# Mutating a helical minibinder against riboflavin synthase

Target, riboflavin synthase from Actinomycetota: MFTGLIEEIGTVLALEQSPERPDAVLTVNASIVTADARPGDSIAVNGVCLTVVDLFADGSFTADVMPETIERSTLAQFEPGTRVNLERAMRADARLGGHIVQGHVDGIATLEVRVPGERWDDLRFSIDPALTRYIAEKGSISINGTSLTVTEVDASGFGVSIIPTTSEATTIGALQPGDRVNIEVDVLAKYVERALEARFETSTYQPAHLRQDSRPSRLSQPGQFNQPGQLNQAGHLNHPGHLNAEAAIATEGMLR

Starting binder, 64 residues: MSERERLRRELEEYYRMIEAALRSIDERLARAGGSNREYTEEHQRIASGSRRSAERFLRIVDAM

The two are predicted to dock like this:
Amino acid sequence: MFTGLIEEIGTVLALEQSPERPDAVLTVNASIVTADARPGDSIAVNGVCLTVVDLFADGSFTADVMPETIERSTLAQFEPGTRVNLERAMRADARLGGHIVQGHVDGIATLEVRVPGERWDDLRFSIDPALTRYIAEKGSISINGTSLTVTEVDASGFGVSIIPTTSEATTIGALQPGDRVNIEVDVLAKYVERALEARFETSTYQPAHLRQDSRPSRLSQPGQFNQPGQLNQAGHLNHPGHLNAEAAIATEGMLR
Amino acid sequence: MSERERLRRELEEYYRMIEAALRSIDERLARAGGSNREYTEEHQRIASGSRRSAERFLRIVDAM
């Protein structure tokens, strides 16, 4: 799991694809996040959870990247010299095993407008309308792995305000209109959606069995449980991202 | 296990993750200085808001 607090800006050295390998090899130059890293540790690169394979004396590391991860994120645009936000995974609670659903991209947004200000910059992003229902004003959102507060949202996109220290500590400060970014919505929005679906099925079949076959077919469909980060990230044994929630639950359980 | 019990368990795990994130942020804040401190404090506020929202949602799920 990651906090959304960026520890350093790293630099892409290479993204190498070969017909002899199923995965690409990403090489990133770093220093802070690799100082105590070991092979098998997780590092978020622009909000994408990657597993460290090799570590080098200069602080660089490699990670294997599945083709689907490249296709569903801004990693497809990585070139030598690309600047990236880096965060180490938190030291896992032994009970959780060190793997969680955070670090999975839900979609890509485009910066449309940046309005400079004396105390903060206002940024406006466009994103697939299917995702804006998981974004709430005053809620949190992850942009290239950094957590920010949403200042506005509508059907076409959302806004954030960036204080100078965020601009200095992350790649957000260098964003220009037209730049694409990885988005992860607050996982609580996914839990809200599951609660809403359970309530609809319960109200349809009152007092019909709360665990019945009217369970959302999303559990068996790719979309909700093969949403960003479920299978296209780890493809393995970590806790699946079955969780859907929306900040609208903060309105005291009012289902929309 | 019922869908409500499964949802509640997963939400409790998410809540524990937020608490772990806050401990990690607090540790970094103890070492932070200058502009790094201000950046770290901003994220402490964001994570604290997320914890409050998760607590409220746990109560809602328990009432379902």

The site ran from the target's N-terminal residues, Met1 to Glu7, across a strand bearing Ser147 and Leu148, to helical patches around Thr165 and Tyr191. The binder lay across it with two helices. All structures here were computed, and every gain or loss in binding is a prediction rather than a measurement.

Each variant was made from the running best and compared with it. Mutations always refer to the binder.

## Variant 1

Arg28Val, Thr40Ala and Phe57Leu together were computed to be unfavorable. No reliable pose emerged, leaving only the old contacts as a guide. Binder Arg28 had formed a salt bridge with target Glu7 and hydrogen bonds to the backbone of Leu5 and Ile6, which a valine side chain cannot supply. Binder Thr40 had rested on target Leu5, and binder Phe57 on a hydrophobic patch including Leu188, Tyr191 and Val192. Any of these changes could have mattered.

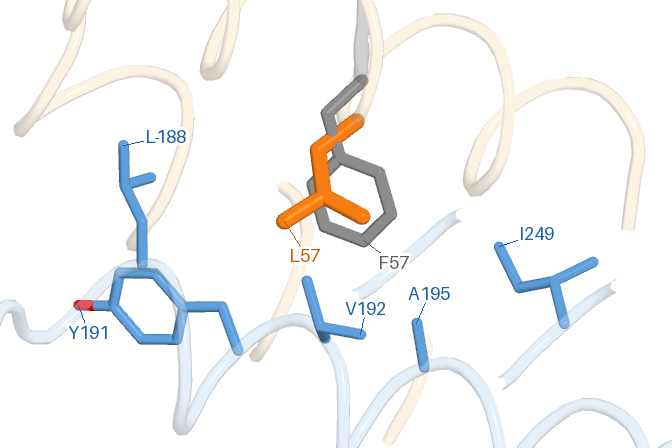
Phe57Leu near target Leu188, Tyr191 and Val192, with the old side chain gray, the new one orange and target residues blue. Only one of the repeated predictions is pictured each time, with dashes for its possible hydrogen bonds; the text counts only contacts that most of the models share.

## Variant 2

The combination of Tyr14Val, Ile18Met and Phe57Tyr was predicted to be damaging, and its placement was also uncertain. Binder Tyr14 had hydrogen-bonded to target Asp186 and covered Val187, Leu188 and Tyr191, while binder Ile18 had no consistent contact. Shortening position 14, or bringing a hydroxyl into the greasy surroundings of 57, may have been costly.

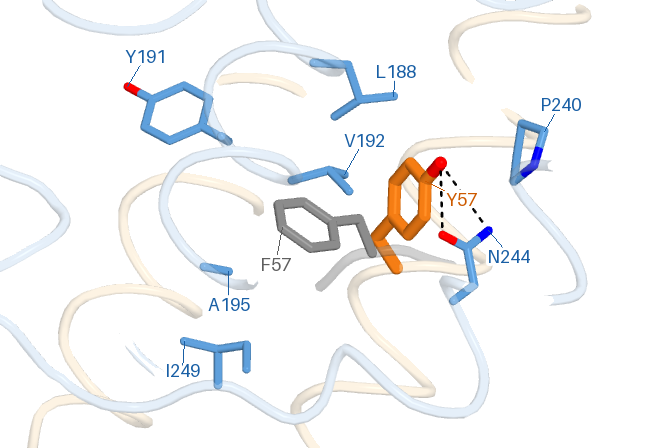
Phe57Tyr beside target Leu188, Tyr191, Val192 and Ile249.

## Variant 3

Ser24Tyr with Phe57Leu was computed to be favorable and became the running best. In the first helix, serine had touched only target Met90; tyrosine also reached Thr3 and hydrogen-bonded to Glu7. In the second, leucine kept target Tyr191 and Val192 but gave up Leu188 and Ile249. Binder Arg28 lost its hydrogen bonds to the target backbone. The tyrosine's reach plausibly drove the gain, and Leu57 was evidently compatible with a better design.

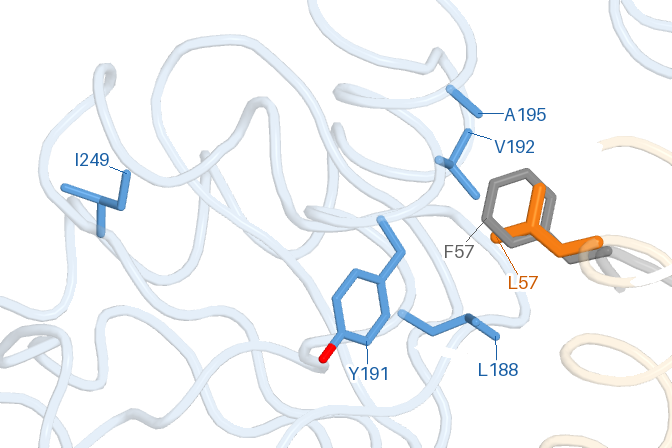
Phe57Leu with target Leu188, Tyr191, Val192 and Ile249.

## Variant 4

Pairing Met17Glu with Ser50Arg was predicted to be advantageous, and both were carried forward. Methionine had offered only packing, against target Met1, Leu96 and Gly98. In a shifted pose, glutamate hydrogen-bonded to target His99 and the backbone of His99 and Ile100. Where serine had hardly reached the target, arginine formed a salt bridge with Asp186 and a hydrogen bond to the Ile100 backbone. Both helices thus found polar partners on one target loop, a likely source of the improvement.

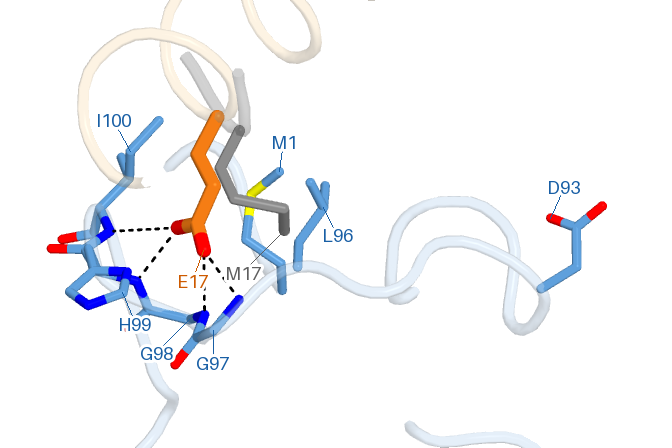
Met17Glu beside target Met1, Gly98, His99 and Ile100.

## Variant 5

Glu3Arg plus His43Lys was computed to be strongly unfavorable. Binder position 3 traded a salt bridge with target Arg194 for simple contact with Ala198. Binder His43 had hydrogen-bonded to the target's Gly4 backbone and lain against Leu5 and Ser147, whereas lysine found no lasting partner. The binder also moved, so in this setting two polar attachments vanished without replacement.

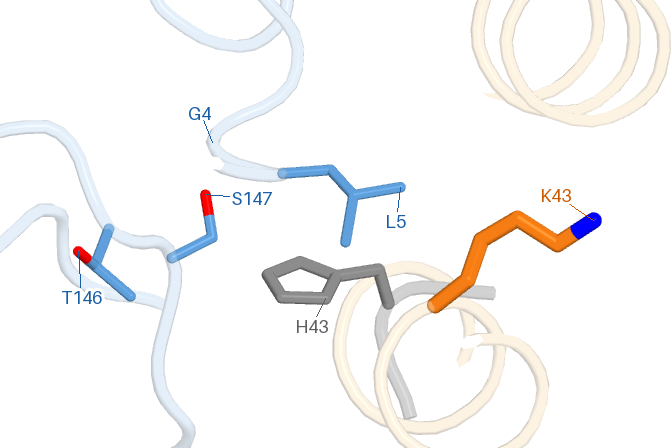
His43Lys near target Gly4, Leu5 and Ser147.

## Variant 6

Arg4His, Tyr14Val, Glu17Tyr and Ala21Tyr were predicted to be damaging as a set. Valine retained contact with target Leu188 and Tyr191 but lost the hydrogen bond to Asp186. As the pose moved, binder Tyr17 bonded to the backbone of target Phe2 and Thr3 instead of His99 and Ile100, and binder Tyr21 added contact with Met90. Position 4 stayed off the interface. The added aromatic packing apparently did not repay the lost polar network.

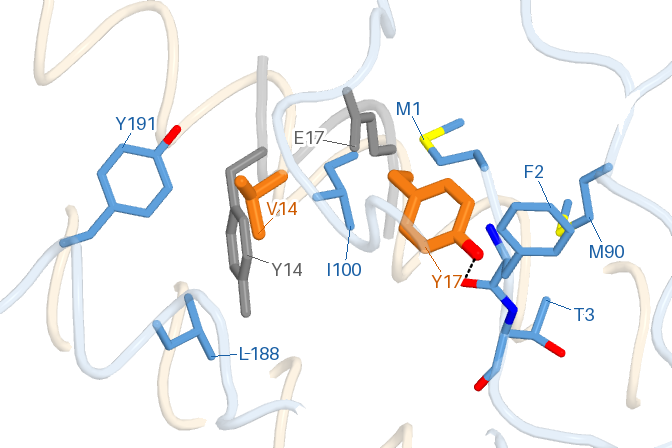
Glu17Tyr and Tyr14Val with target Met1, Phe2, Thr3, Leu188 and Tyr191.

## Variant 7

Glu10Asp, Ala21Gln and Ser53Ala were predicted to be tolerated, with essentially no change, and were not kept. Aspartate preserved the salt bridge to target Arg194, and glutamine added a hydrogen bond to the target's Thr3 backbone. Alanine gave up serine's hydrogen bond to target Glu246, while binder Arg50 lost its bond to the Ile100 backbone. Gains and losses may have cancelled.

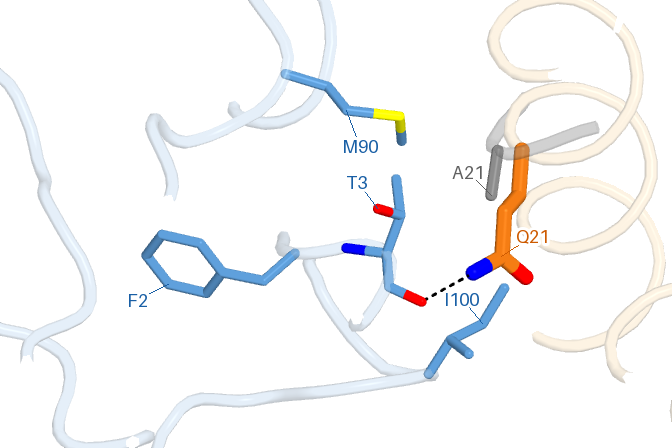
Ala21Gln near target Phe2, Thr3, Met90 and Ile100.

## Variant 8

For Arg4Ser with Thr40Ser, the computed result was highly unfavorable. The contacts explain little: position 4 had no stable partner before or after, and position 40 only grazed target Leu5. The pose did shift, separating binder Tyr14 from target His99 and binder Glu17 from target Met1. Serine is a modest helix former, so an indirect structural effect is possible.

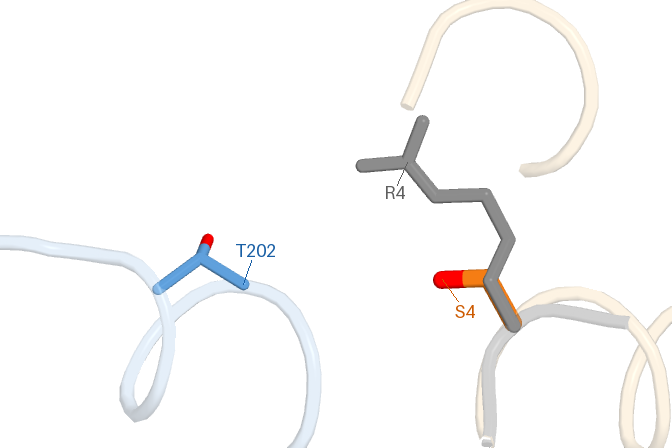
Arg4Ser with target Thr202.

## Variant 9

Glu3Arg, Glu10Asp, Tyr14Thr and Ala21Gln were together computed to be favorable, giving a new running best. The binder repositioned, and this time its Arg3 formed a salt bridge with target Glu201. Binder Asp10 kept the bridge to target Arg194 and added a backbone hydrogen bond with Tyr191. Threonine gave up tyrosine's broad coverage but hydrogen-bonded to that same Tyr191, which valine's side chain could not do. Binder Gln21 again bonded to the target's Thr3 backbone.

Since the mutations at 10 and 21 had appeared in a neutral variant, the gain may have needed Arg3, Thr14 or their cooperation.

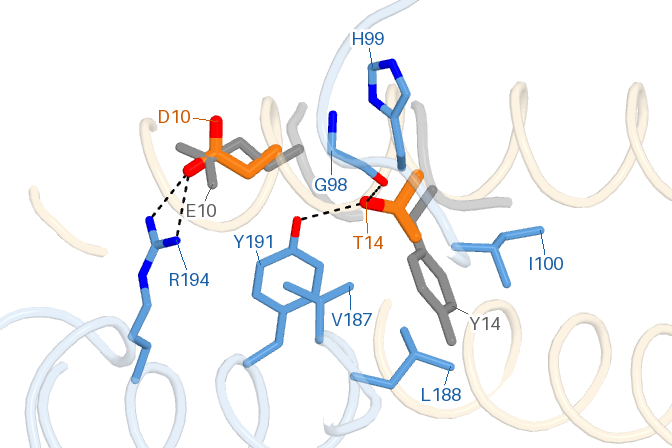
Tyr14Thr and Glu10Asp with target Leu188, Tyr191 and Arg194.

## Variant 10

Tyr39Gln, Leu57Ala and Met64Glu were predicted to be severely damaging, and the complex could not be modelled with confidence. Binder Tyr39 had bridged target Leu5 and Ile6 to Thr165, Thr166, Ala169 and Thr170. Binder Leu57 had covered target Tyr191 and Val192, and the terminal Met64 had touched Ala198 and Arg199. Removing hydrophobic surface from all three places probably cost too much.

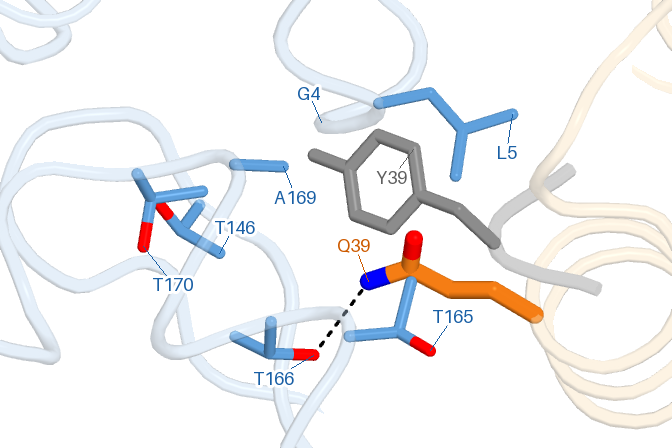
Tyr39Gln among target Leu5, Thr146, Thr165, Thr166 and Ala169.

## Variant 11

Asn36Arg alongside Ser53Ala was computed to be very unfavorable, with no dependable pose. Binder Asn36 had no persistent contact, and binder Ser53 merely brushed target Leu188, so lost contacts offer no explanation. Ser53Ala had been part of a tolerated variant, which casts some suspicion on the arginine.

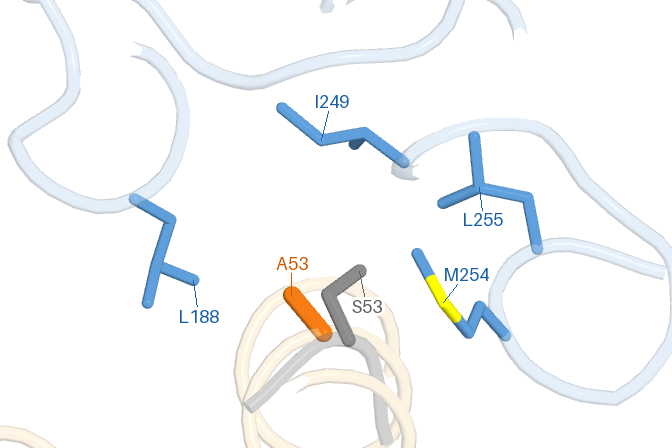
Ser53Ala, laid onto the earlier design's pose, near target Leu188 and Leu255.

## Variant 12

His43Lys, Gln44Arg and Ser53Ala were jointly predicted to be advantageous and entered the running best. Lysine kept histidine's packing against target Leu5 and Ser147 while moving the hydrogen bond from the Gly4 backbone to that of Ser147. Position 44 remained without a regular partner and position 53 stayed marginal, but binder Glu42 gained a hydrogen bond to target Thr166. Lysine had been stranded in variant 5, so its usefulness seems to depend on the pose and the surrounding sequence.

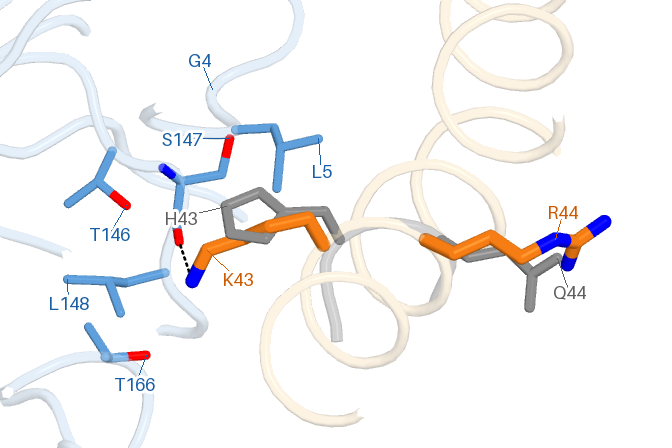
His43Lys and Gln44Arg near target Gly4, Leu5, Ser147 and Thr166.

## Variant 13

Introducing Asp10Ile, Glu42Ile and Ile60Glu was predicted to be heavily damaging. No convincing pose was found. Isoleucine could reproduce neither binder Asp10's salt bridge with target Arg194 nor binder Glu42's hydrogen bond with target Thr166, which may account for the result. Binder Ile60 had no firm target contact to lose.

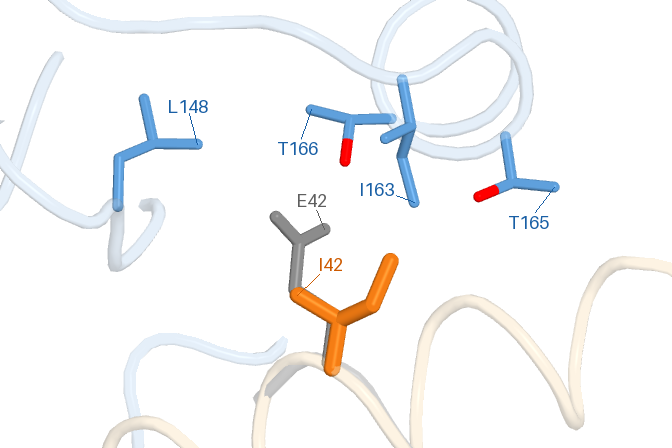
Glu42Ile, laid onto the earlier design's pose, near target Ile163, Thr165 and Thr166.

## Variant 14

Leu7Phe with Met64Asn was computed to be sharply unfavorable. Leucine had fitted against target Tyr191, Arg194 and Ala195; in a displaced pose, phenylalanine met Phe200 and Leu237 instead. Binder Arg3 lost its salt bridge to target Glu201, and binder Asp10 lost target Tyr191. Asparagine exchanged methionine's packing for a backbone hydrogen bond with target Arg199. The ring may have been too bulky for leucine's place.

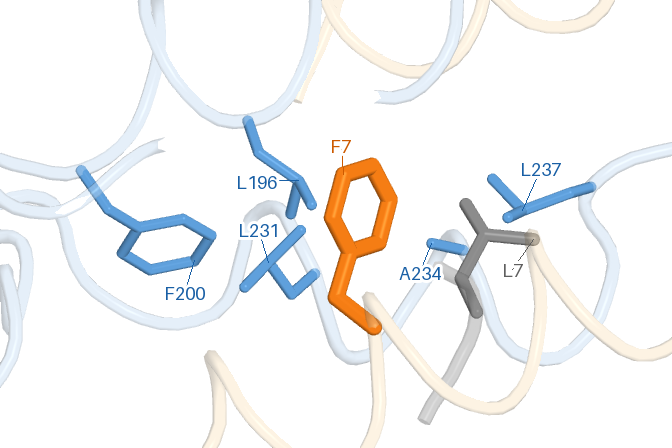
Leu7Phe near target Phe200 and Leu237, with the old binder laid onto the new pose.

## Variant 15

The prediction for Glu17Arg with Tyr39His was strongly damaging, without a trustworthy pose. Binder Glu17 by then touched only target Met1, whereas binder Tyr39 still packed widely and hydrogen-bonded to the target's Ile6 backbone. Histidine may have been too short and polar to fill that space, though the charge reversal at 17 could also have contributed.

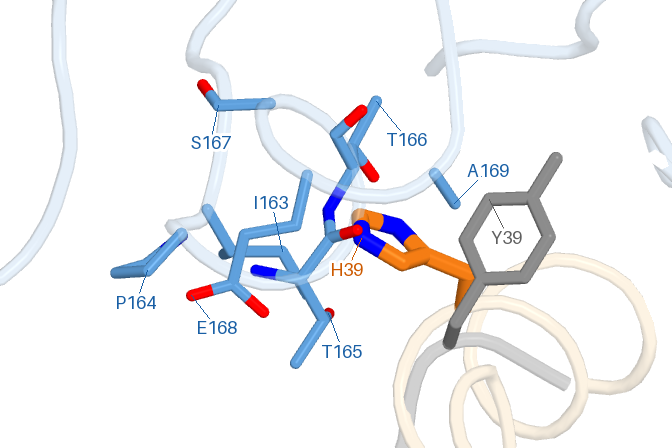
Tyr39His, laid onto the earlier design's pose, beside target Thr165, Thr166 and Ala169.

## Variant 16

Ala54Leu combined with Arg56Met was computed to be markedly unfavorable. Leucine extended alanine's contact with target Leu188 to Tyr191, but binder Asp10 lost its hydrogen bond with that tyrosine, perhaps through crowding. Methionine dropped arginine's packing and backbone hydrogen bond at target Thr251.

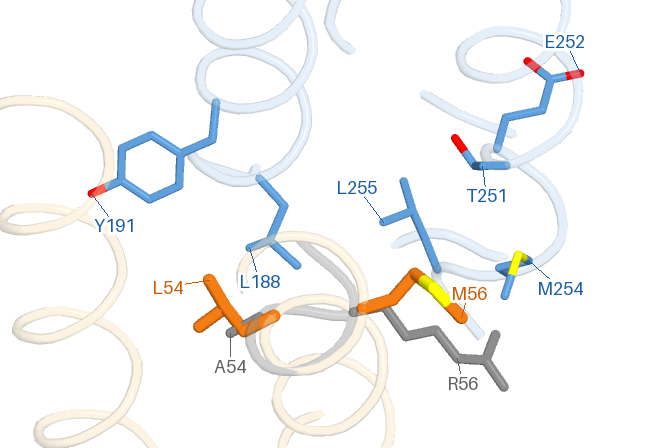
Arg56Met and Ala54Leu with target Leu188, Tyr191 and Thr251.

## Variant 17

Tyr24Thr, Ala54Met, Arg56Lys and Met64Ile were predicted to be very damaging in combination. Threonine still touched target Thr3 and Met90, and isoleucine met Ala195 in place of Ala198 and Arg199 as the pose shifted. Again a larger residue at 54 reached target Tyr191 while position 56 let go of Thr251, even with its positive charge retained. Those two changes were never separated, so either could be responsible.

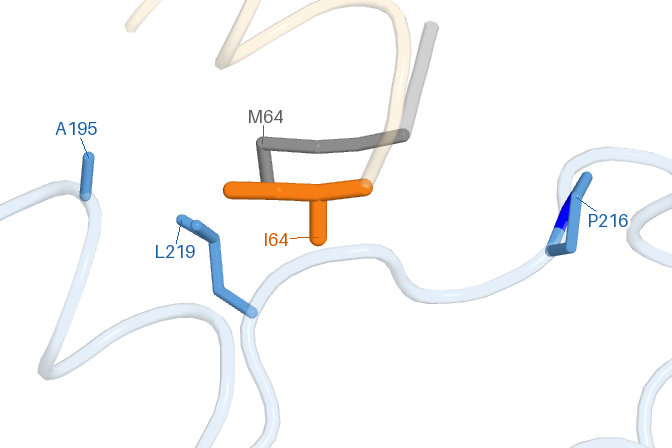
Met64Ile near target Ala195, Pro216 and Leu219, with the old binder laid onto the new pose.

## What the predictions favor

The best design was variant 12, which accumulated the mutations of variants 3, 4, 9 and 12. It was predicted to bind far better than the start, with a confidently modelled interface.

Final binder: MSRRERLRRDLEETYREIEAQLRYIDERLARAGGSNREYTEEKRRIASGRRRAAERLLRIVDAM

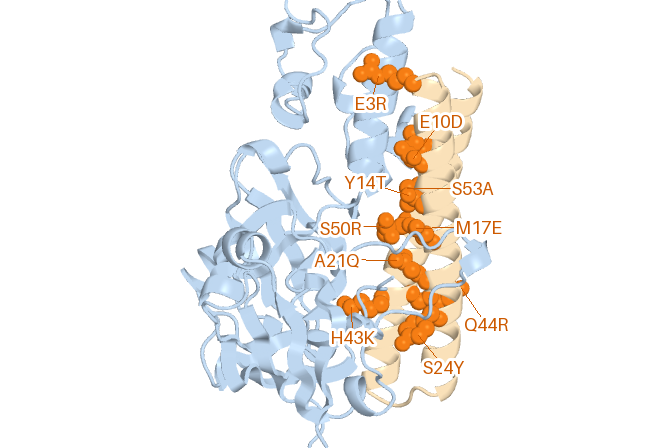
The final complex, with the target pale blue, the binder pale orange and side chains that differ from the start as orange spheres.

The predictions favor hydrophobic packing bordered by well-placed polar groups, although mutations were always tested in combination. Around target Tyr191, they favor leucines at binder positions 7, 11 and 57, a small alanine at 54 and a hydrogen-bonding threonine at 14. The nearby target charges Glu201, Arg194 and Asp186 are matched by binder Arg3, Asp10 and Arg50, respectively, while binder Arg56 reaches the target's Thr251 backbone.

At the target's N-terminus, the favored binder residues are Glu17 against Met1, Gln21 for backbone hydrogen bonding, Tyr24 over Thr3 and Met90, and Arg28 opposite Glu7. Binder Tyr39 supplies a large aromatic between target Leu5 and the Thr165 helix, supported by binder Glu42 bonding to target Thr166 and, in this background, binder Lys43 bonding to target Ser147.

The predictions argue against extra bulk at binder positions 7 and 54, replacing Tyr39 or Arg56, cutting Leu57 down to alanine, and swapping the acids at 10 and 42 for hydrophobic residues. They also discourage treating positions with little contact, such as 4, 36 and 40, as free to change.